Residue by residue: a minibinder on the edge strand of a clostridial metallo-hydrolase

A tyrosine is the landmark of this site. It lies at the end of the target's first strand, with an arginine loop on one side and a phenylalanine loop on the other, and it offers a binder a broad aromatic face with a polar hydroxyl. The target is an MBL fold metallo-hydrolase from Clostridia, and the binder is a 64-residue minibinder. All the structures and rankings below are computed predictions, and no experiment stands behind them.

Target sequence: MKVCHIYGPYPYRTNTFVCIGEEGAAAVIDPAAKAQEYYDVLTENDAQLKYILLTHGHHDHIASVEQLRRDTGAQLIMSAEDAQLFGMKPDKTYTDGEDIKLDDMTFHVIKTPGHTPGSACLVCGDLMFAGDTLFAGDIGRCDLEGGDYSVMQQSLKKLCQEVTTNVQVLPGHGEFSTMDEEKANNRYLQ
Starting binder sequence: MRKPRGFPAPWVTAVIRNDDGTLTIVRVPSEDVEIASENTVDVKIDGVWVTVSADKVRFEFPAN

Folding the sequences together gives this model.
């Protein structure tokens, strides 16, 4: 598969991604950028958007969700808890541990509440889209609406137990890292 | 210090939108991309660091 990394706008500069499968089906992770950025990527790759996959429902991760759905017919998938909290109406909600298949891509869902009640990580091959659960050397804040640090601690323990390979960590903000680096050096995973 | 940082591959393709609407498309080592400020990214192109607006660049890489 091919992955396109796009920055959302200042001040959050959210990391958003287009994942393009070998048969031209695409998924967008956390569409924080302007819709035109996604149309340009899709057109250049002769790809069609099938899924919009949210790590969580915060404002800076969802800017183009409704426009992309309207213009492409792509299915919105997110956790039910965040759909409820943020007043969104997905086409489907995540089941913990499920696989979402698209071409050669398999997105494995790990529910990791703490930053939000509906936060999830998506593992696809050697990549993990961690949203605001796990950052390079840090974790997502838990003091916003629906956040819970005790729940986050449980989720981080679960994440470390379930992710046993050295996946690349692609967070919602900041630099990328690896799961081995985070397990070794991130104090919140100790 | 020359190991790949940030990106999943040792090389990344930078797609930069120029002011005239054309694209600059370059393959660079992953360590030759740095966050410069809140709104800018530095990319080292042919040995020269170029500062680009974050909203005018995207990065492409293969994944397994």
């Amino acid at each position: 598969m091919k992955v396109c990394h796009i920055y959302g706008p200042y001040p959050y500069r959210t990391n958003t991604f287009v994942c393009i499968g070998e048969e031209g089906a695409a998924a967008v992770i956390d569409p924080a950028a302007k819709a035109q950025e996604y149309y340009d990527v899709l057109t250049e790759n002769d790809a069609q958007l099938k899924y919009i996959l949210l790590t969580h429902g915060h404002h800076d991760h969802i800017a183009s969700v409704e426009q992309l759905r309207r213009d492409t017919g792509a299915q919105l998938i997110m956790s039910a808890e965040d759909a409820q909290l943020f007043g969104m109406k997905p086409d489907k909600t995540y089941t913990d541990g499920e696989d979402i298949k698209l071409d050669d891509m398999t997105f494995h869902v790990i529910k990791t509440p703490g930053h939000t009640p509906g936060s999830a990580c998506l593992v696809c091959g050697d990549l993990m889209f961690a949203g605001d659960t796990l950052f390079a050397g840090d974790i997502g804040r838990c003091d916003l609406e629906g956040g819970d640090y005790s729940v986050m601690q449980q989720s981080l323990k679960k994440l470390c137990q379930e992710v046993t390979t050295n996946v690349q960590v692609l967070p919602g903000h900041g630099e990328f890292s690896t799961m081995d680096e985070e397990k070794a050096n991130n104090r919140y995973l100790q | 210090m020359r190991k790949p940082r940030g990106f999943p591959a040792p090389w990344v393709t930078a797609v930069i939108r120029n002011d005239d609407g054309t694209l600059t498309i370059v393959r660079v080592p992953s360590e030759d991309v740095e966050i410069a400020s809140e709104n800018t990214v530095d990319v080292k192109i042919d040995g020269v660091w170029v500062t680009v607006s974050a909203d005018k660049v995207r990065f492409e890489f293969p994944a397994n």

The tyrosine is Tyr7 of the target. In the starting model, the binder's last strand runs along the target's first, with Phe59, Phe61 and Ala63 of the binder pairing backbone to backbone with His5, Val3 and Met1. Binder Arg58 and Glu60 add salt bridges to Glu44 and Lys2. The binder's N-terminal loop reaches target Phe176, while its Glu38 and Asn39 sit by target Tyr10 and Arg13.

The first variant carries the swap G6V, in the binder's N-terminal loop. Gly6 has only slight contact with target Gln168 and Phe176. The variant ranks far worse than the starting design, which remains the running best. The model no longer settles on a dependable pose, so there are no new contacts to read. One possible reason is that valine, branched close to the backbone, restricts a loop that glycine leaves free.

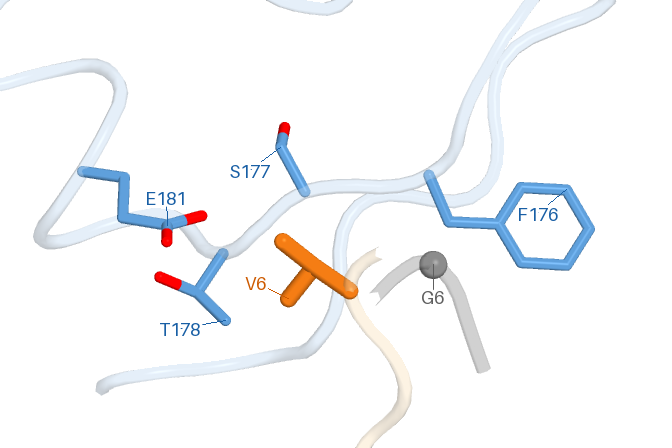
The G6V swap, with the old side chain in gray, the new one in orange and target residues Phe176, Ser177, Thr178 and Glu181 in blue. The close-ups each come from a single predicted structure, whose polar contacts are dashed; some don't hold up in repeat predictions, and the text doesn't count them.

The next variant places a different side chain at the same position: G6Y, again replacing a glycine that only grazes Gln168 and Phe176. It ranks about level with the running best, which is kept. Tyr6 now lies against target Phe176, a plausible meeting of two aromatic rings, but the added contact brings no predicted gain. Bulk alone, then, does not rule out a side chain here.

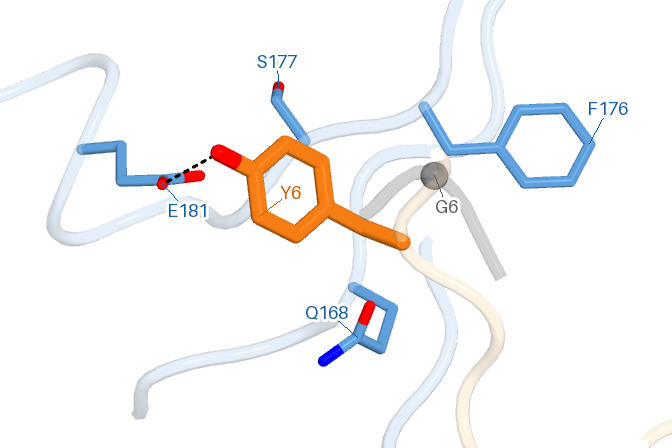
The G6Y swap beside target residues Gln168, Phe176, Ser177 and Glu181.

D55I changes a loop residue just before the binder's last strand. Asp55 makes only a light contact with target Glu37. The swap is expected to reduce affinity by a wide margin, and the running best stands. No trustworthy pose emerges. The faint original contact does not explain so large a drop; losing a charged, water-friendly side chain from a loop may matter more than losing that touch.

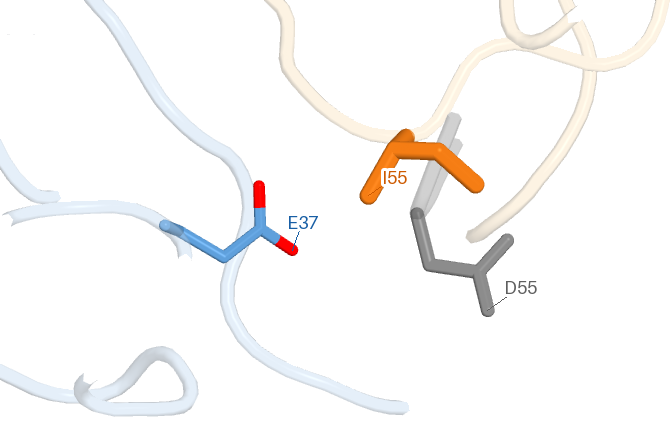
The D55I swap, with the variant laid onto the earlier design's pose, near target Glu37.

F59S falls in the middle of the binder's last strand. Phe59 pairs through its backbone with target His5 and rests its ring on Tyr7. Predicted affinity is far lower with serine, so the swap is not carried forward. The binding pose becomes uncertain. Serine could in principle keep the backbone pairing, but it is small and polar and cannot replace the ring against Tyr7, which is the likely weakness.

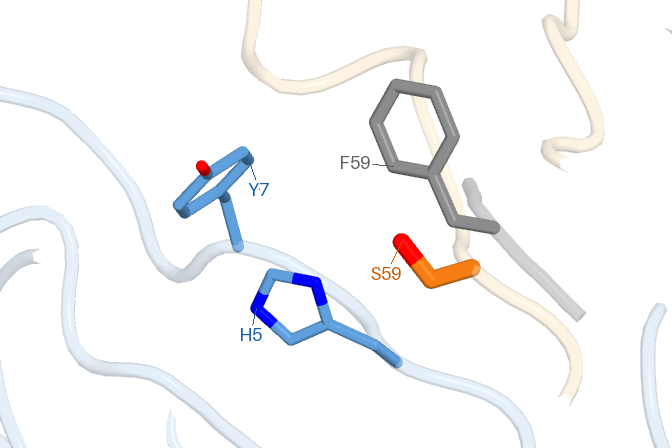
The F59S swap beside target residues His5 and Tyr7.

A63R lies near the end of the same strand. Ala63 pairs with the backbone of target Met1 and tucks its small side chain against Met1 and Leu127. The variant ranks far worse, leaving the running best unchanged. The model gives no pose worth interpreting. Arginine is long and charged where alanine is small and nonpolar, so it probably fits poorly beside those two greasy residues.

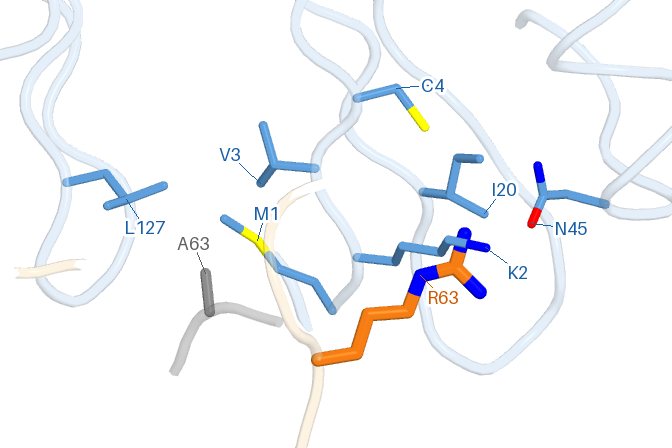
The A63R swap, with the variant laid onto the earlier design's pose, among target residues Met1, Lys2, Val3, Cys4, Ile20, Asn45 and Leu127.

F59Q returns to the phenylalanine that pairs with His5 and covers Tyr7, this time with a longer polar side chain. It too is expected to reduce affinity greatly, and the running best holds. Again the placement of the binder is unreliable. Glutamine has more reach than serine but is no more aromatic, so the two results together suggest that the position needs a nonpolar ring rather than mere length.

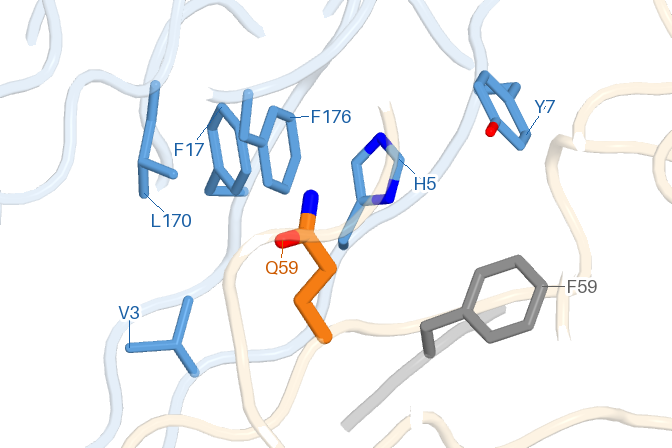
The F59Q swap, with the variant laid onto the earlier design's pose, near target residues Val3, His5, Tyr7, Phe17, Leu170 and Phe176.

F7G removes a side chain from the N-terminal loop. Phe7 stacks its bulk against target Phe176. Without it the variant ranks far worse and is set aside. The model loses confidence in where the binder sits. Glycine offers nothing to cover Phe176, and the lost aromatic contact is the simplest explanation, though a looser loop could also contribute.

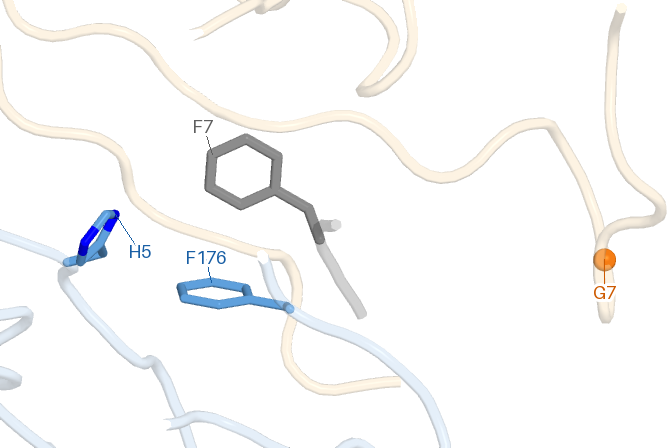
The F7G swap, with the variant laid onto the earlier design's pose, beside target residues His5 and Phe176.

A54M lengthens a side chain in the loop leading to the last strand. Ala54 already touches target Tyr7 and Arg13. Predicted affinity is far higher, and this variant becomes the running best. Met54 keeps the same two partners, while binder Glu38 loses its hydrogen bonds to Tyr10 and, through its backbone, to Arg13. The gain comes despite those losses, probably because methionine's longer, flexible, nonpolar chain covers more of Tyr7 and the nonpolar part of Arg13.

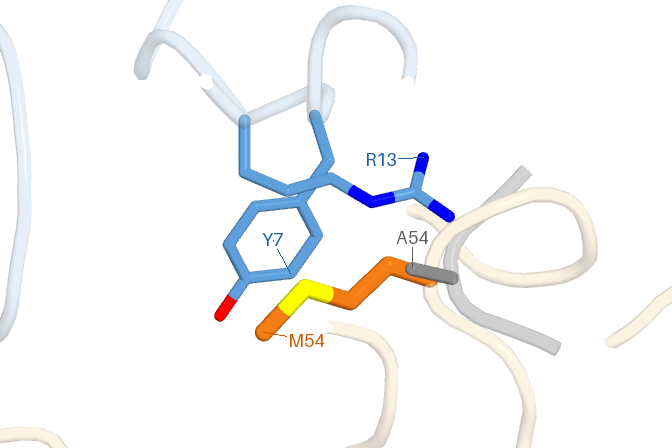
The A54M swap beside target residues Tyr7 and Arg13.

N64L, now made on the design carrying Met54, changes the binder's last residue. Asn64 pairs backbone to backbone with target Asp126. The swap ranks worse, and the Met54 design stays in front. Leu64 loses that pairing and only skims Gly125 and Asp126. A greasy side chain has little to gain beside an acidic residue, which may be why the chain end no longer holds its place.

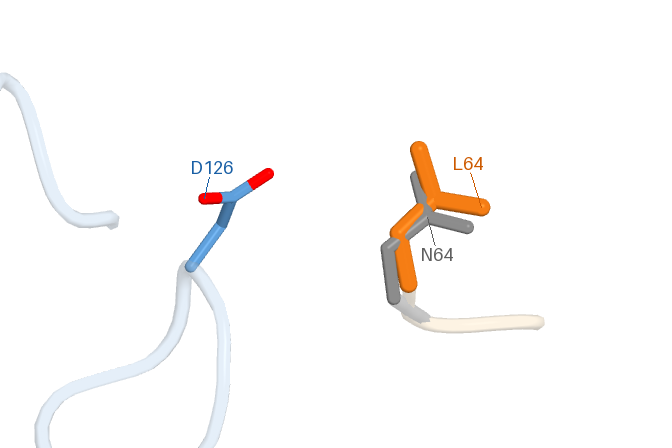
The N64L swap beside target Asp126.

A63D tests another charge at the alanine that pairs with Met1 and nestles against Met1 and Leu127. Predicted affinity is far lower, so the alanine stays. Asp63 keeps only a faint contact with Met1. Elsewhere, the binder loses the salt bridges from Arg17 to target Glu37 and from Asp55 to target Arg13, along with the Asn64 pairing to Asp126. Like arginine, aspartate puts a charge in a small nonpolar spot, a likely cause of the wider disturbance.

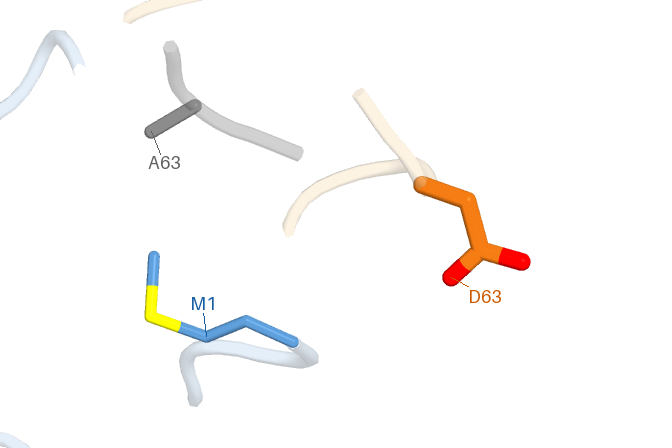
The A63D swap, with the old binder laid onto the new pose, near target Met1.

E60I replaces a charged residue on the last strand. Glu60 packs on target Lys2 and Cys4 and forms a salt bridge with Lys2, but it also sits close to the like charge of Glu44. The variant ranks about the same, and the running best is kept. Ile60 retains only the contact with Cys4. Losing the attraction to Lys2 and the repulsion from Glu44 together may roughly cancel out.

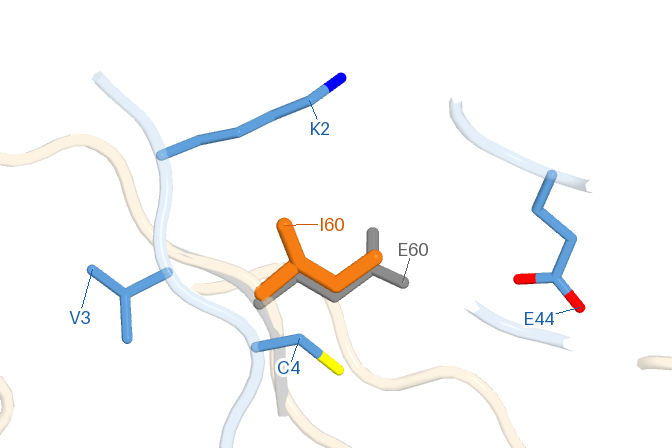
The E60I swap among target residues Lys2, Val3, Cys4 and Glu44.

N39D changes one atom group in a binder loop. Asn39 packs on target Tyr10 and hydrogen-bonds to Arg13. The swap is expected to reduce affinity, and asparagine remains. Yet Asp39 still packs on Tyr10 and now forms a salt bridge with Arg13, and binder Lys3 gains one with Glu175; the only listed loss is Glu38's packing on Tyr10. These contacts do not account for the lower ranking.

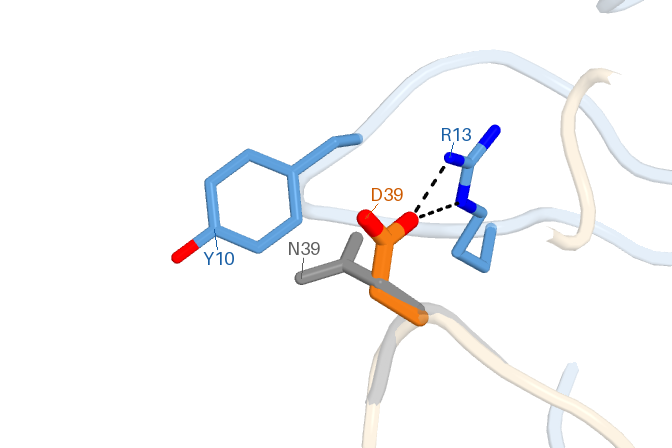
The N39D swap beside target residues Tyr10 and Arg13.

V57I adds a little bulk at the start of the last strand, where Val57 has no steady contact with the target. It makes no real difference to the ranking, so the running best does not change. Ile57 just reaches Tyr7. The swap trades one nonpolar side chain for a slightly larger one, and so slight a contact gives little reason to expect more.

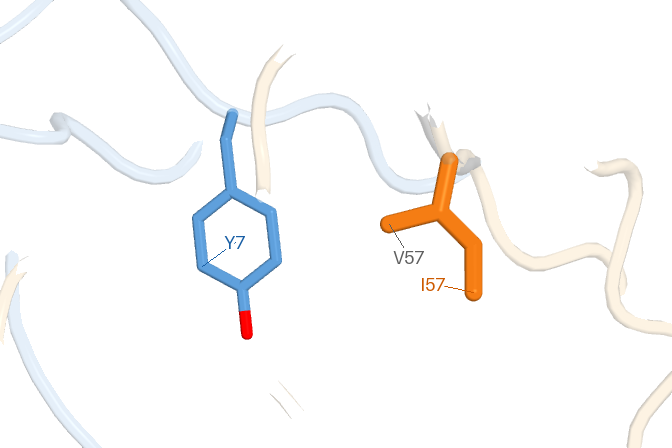
The V57I swap beside target Tyr7.

E38M alters the neighbour of Asn39. Glu38 packs on target Tyr10. The variant ranks far worse, and the glutamate is retained. Met38 drops the Tyr10 contact and lies only loosely near Pro11 and Arg13. Exchanging a negative side chain for a neutral, greasy one close to a positive arginine may be part of the cost.

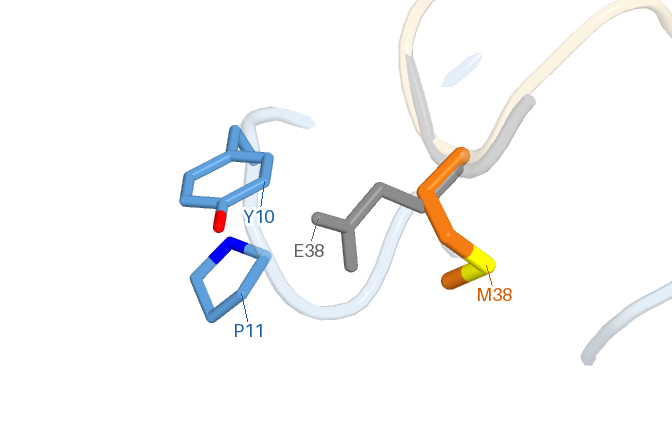
The E38M swap beside target residues Tyr10 and Pro11.

K3E reverses a charge near the binder's N-terminus. Lys3 lies lightly against target Glu175. Predicted affinity is lower, and lysine stays. Glu3 remains just as near Glu175, with no better contact, so two negative charges now face each other where opposite charges did before. That repulsion is the likely reason.

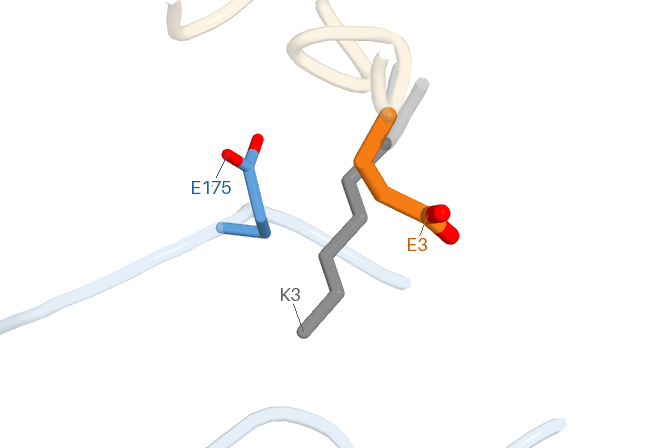
The K3E swap beside target Glu175.

R5M replaces the best-connected side chain in the N-terminal loop. Arg5 hydrogen-bonds to target His5, Tyr7 and Asn15 and to the backbone of Gly174, packs on Tyr7 and Phe176, and pairs through its own backbone with Phe176. The variant ranks better and becomes the running best. Met5 gives up the side chain's hydrogen bonds but keeps the backbone pairing, and it packs on Tyr7, Glu175 and Phe176. Lys3 also gains a salt bridge with Glu175. A plausible reading is that a nonpolar chain suits the two aromatic residues better than a charged one that must shed water to bind.

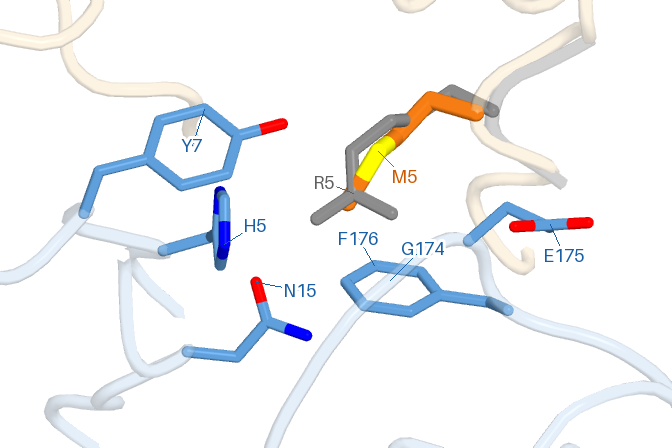
The R5M swap among target residues His5, Tyr7, Asn15, Gly174, Glu175 and Phe176.

P62Y, made on the design with both methionines, changes a last-strand residue that only brushes target Met1. It ranks about level, so proline is kept. Tyr62 packs on Lys2 and binder Phe7 now reaches His5, while Glu38 loses its packing on Tyr10. The gains and the loss may offset each other.

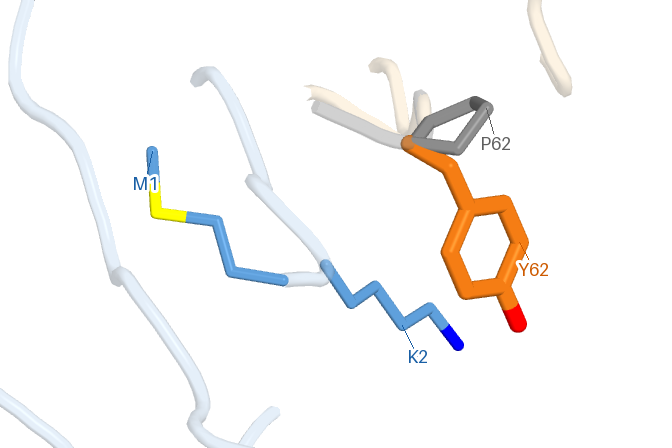
The P62Y swap beside target residues Met1 and Lys2.

The overall best is therefore the starting design with A54M and R5M, which ranks far better than the start and has a confident predicted interface.

Best binder sequence: MRKPMGFPAPWVTAVIRNDDGTLTIVRVPSEDVEIASENTVDVKIDGVWVTVSMDKVRFEFPAN

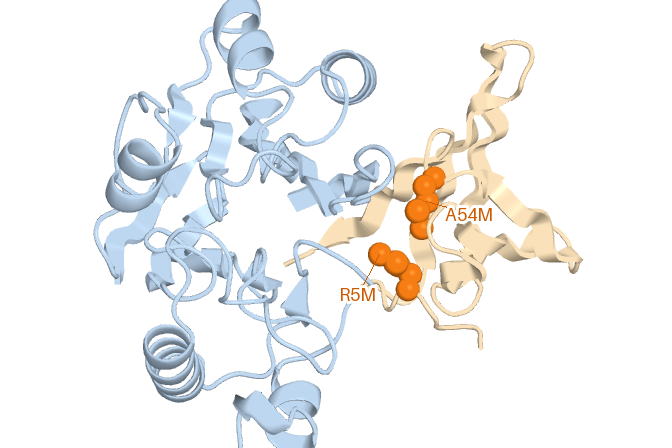
The whole complex, with the target in pale blue, the binder in pale orange and the side chains that differ from the start, at positions 5 and 54, as orange spheres.

What the predictions favor is a binder strand paired along target residues Met1 to His5, with nonpolar side chains closing over Tyr7 and Phe176. On the binder, position 59 wants its phenylalanine, since both polar replacements fail, and position 7 wants a side chain that covers Phe176. Positions 5 and 54 favor methionine over arginine and alanine respectively; at position 5, the new Lys3 salt bridge may share the credit. Position 63 should stay small and uncharged beside Met1 and Leu127.

Around the rim, charge matters more. Lysine at position 3 suits Glu175 better than glutamate does, and glutamate at 38 is preferred to methionine near Tyr10 and Arg13. Asparagine is favored at 39 and 64, though the reason at 39 is unclear. Keep Asp55 rather than isoleucine; in the best model it forms a salt bridge with Arg13. Positions 57, 60 and 62 tolerate the single swaps tried, and position 6 accepts tyrosine but not valine. Above all, avoid polar side chains in place of Phe59, charges at 63, and the assumption that more listed contacts mean tighter binding: R5M ranks better with fewer hydrogen bonds, and N39D ranks worse with an added salt bridge.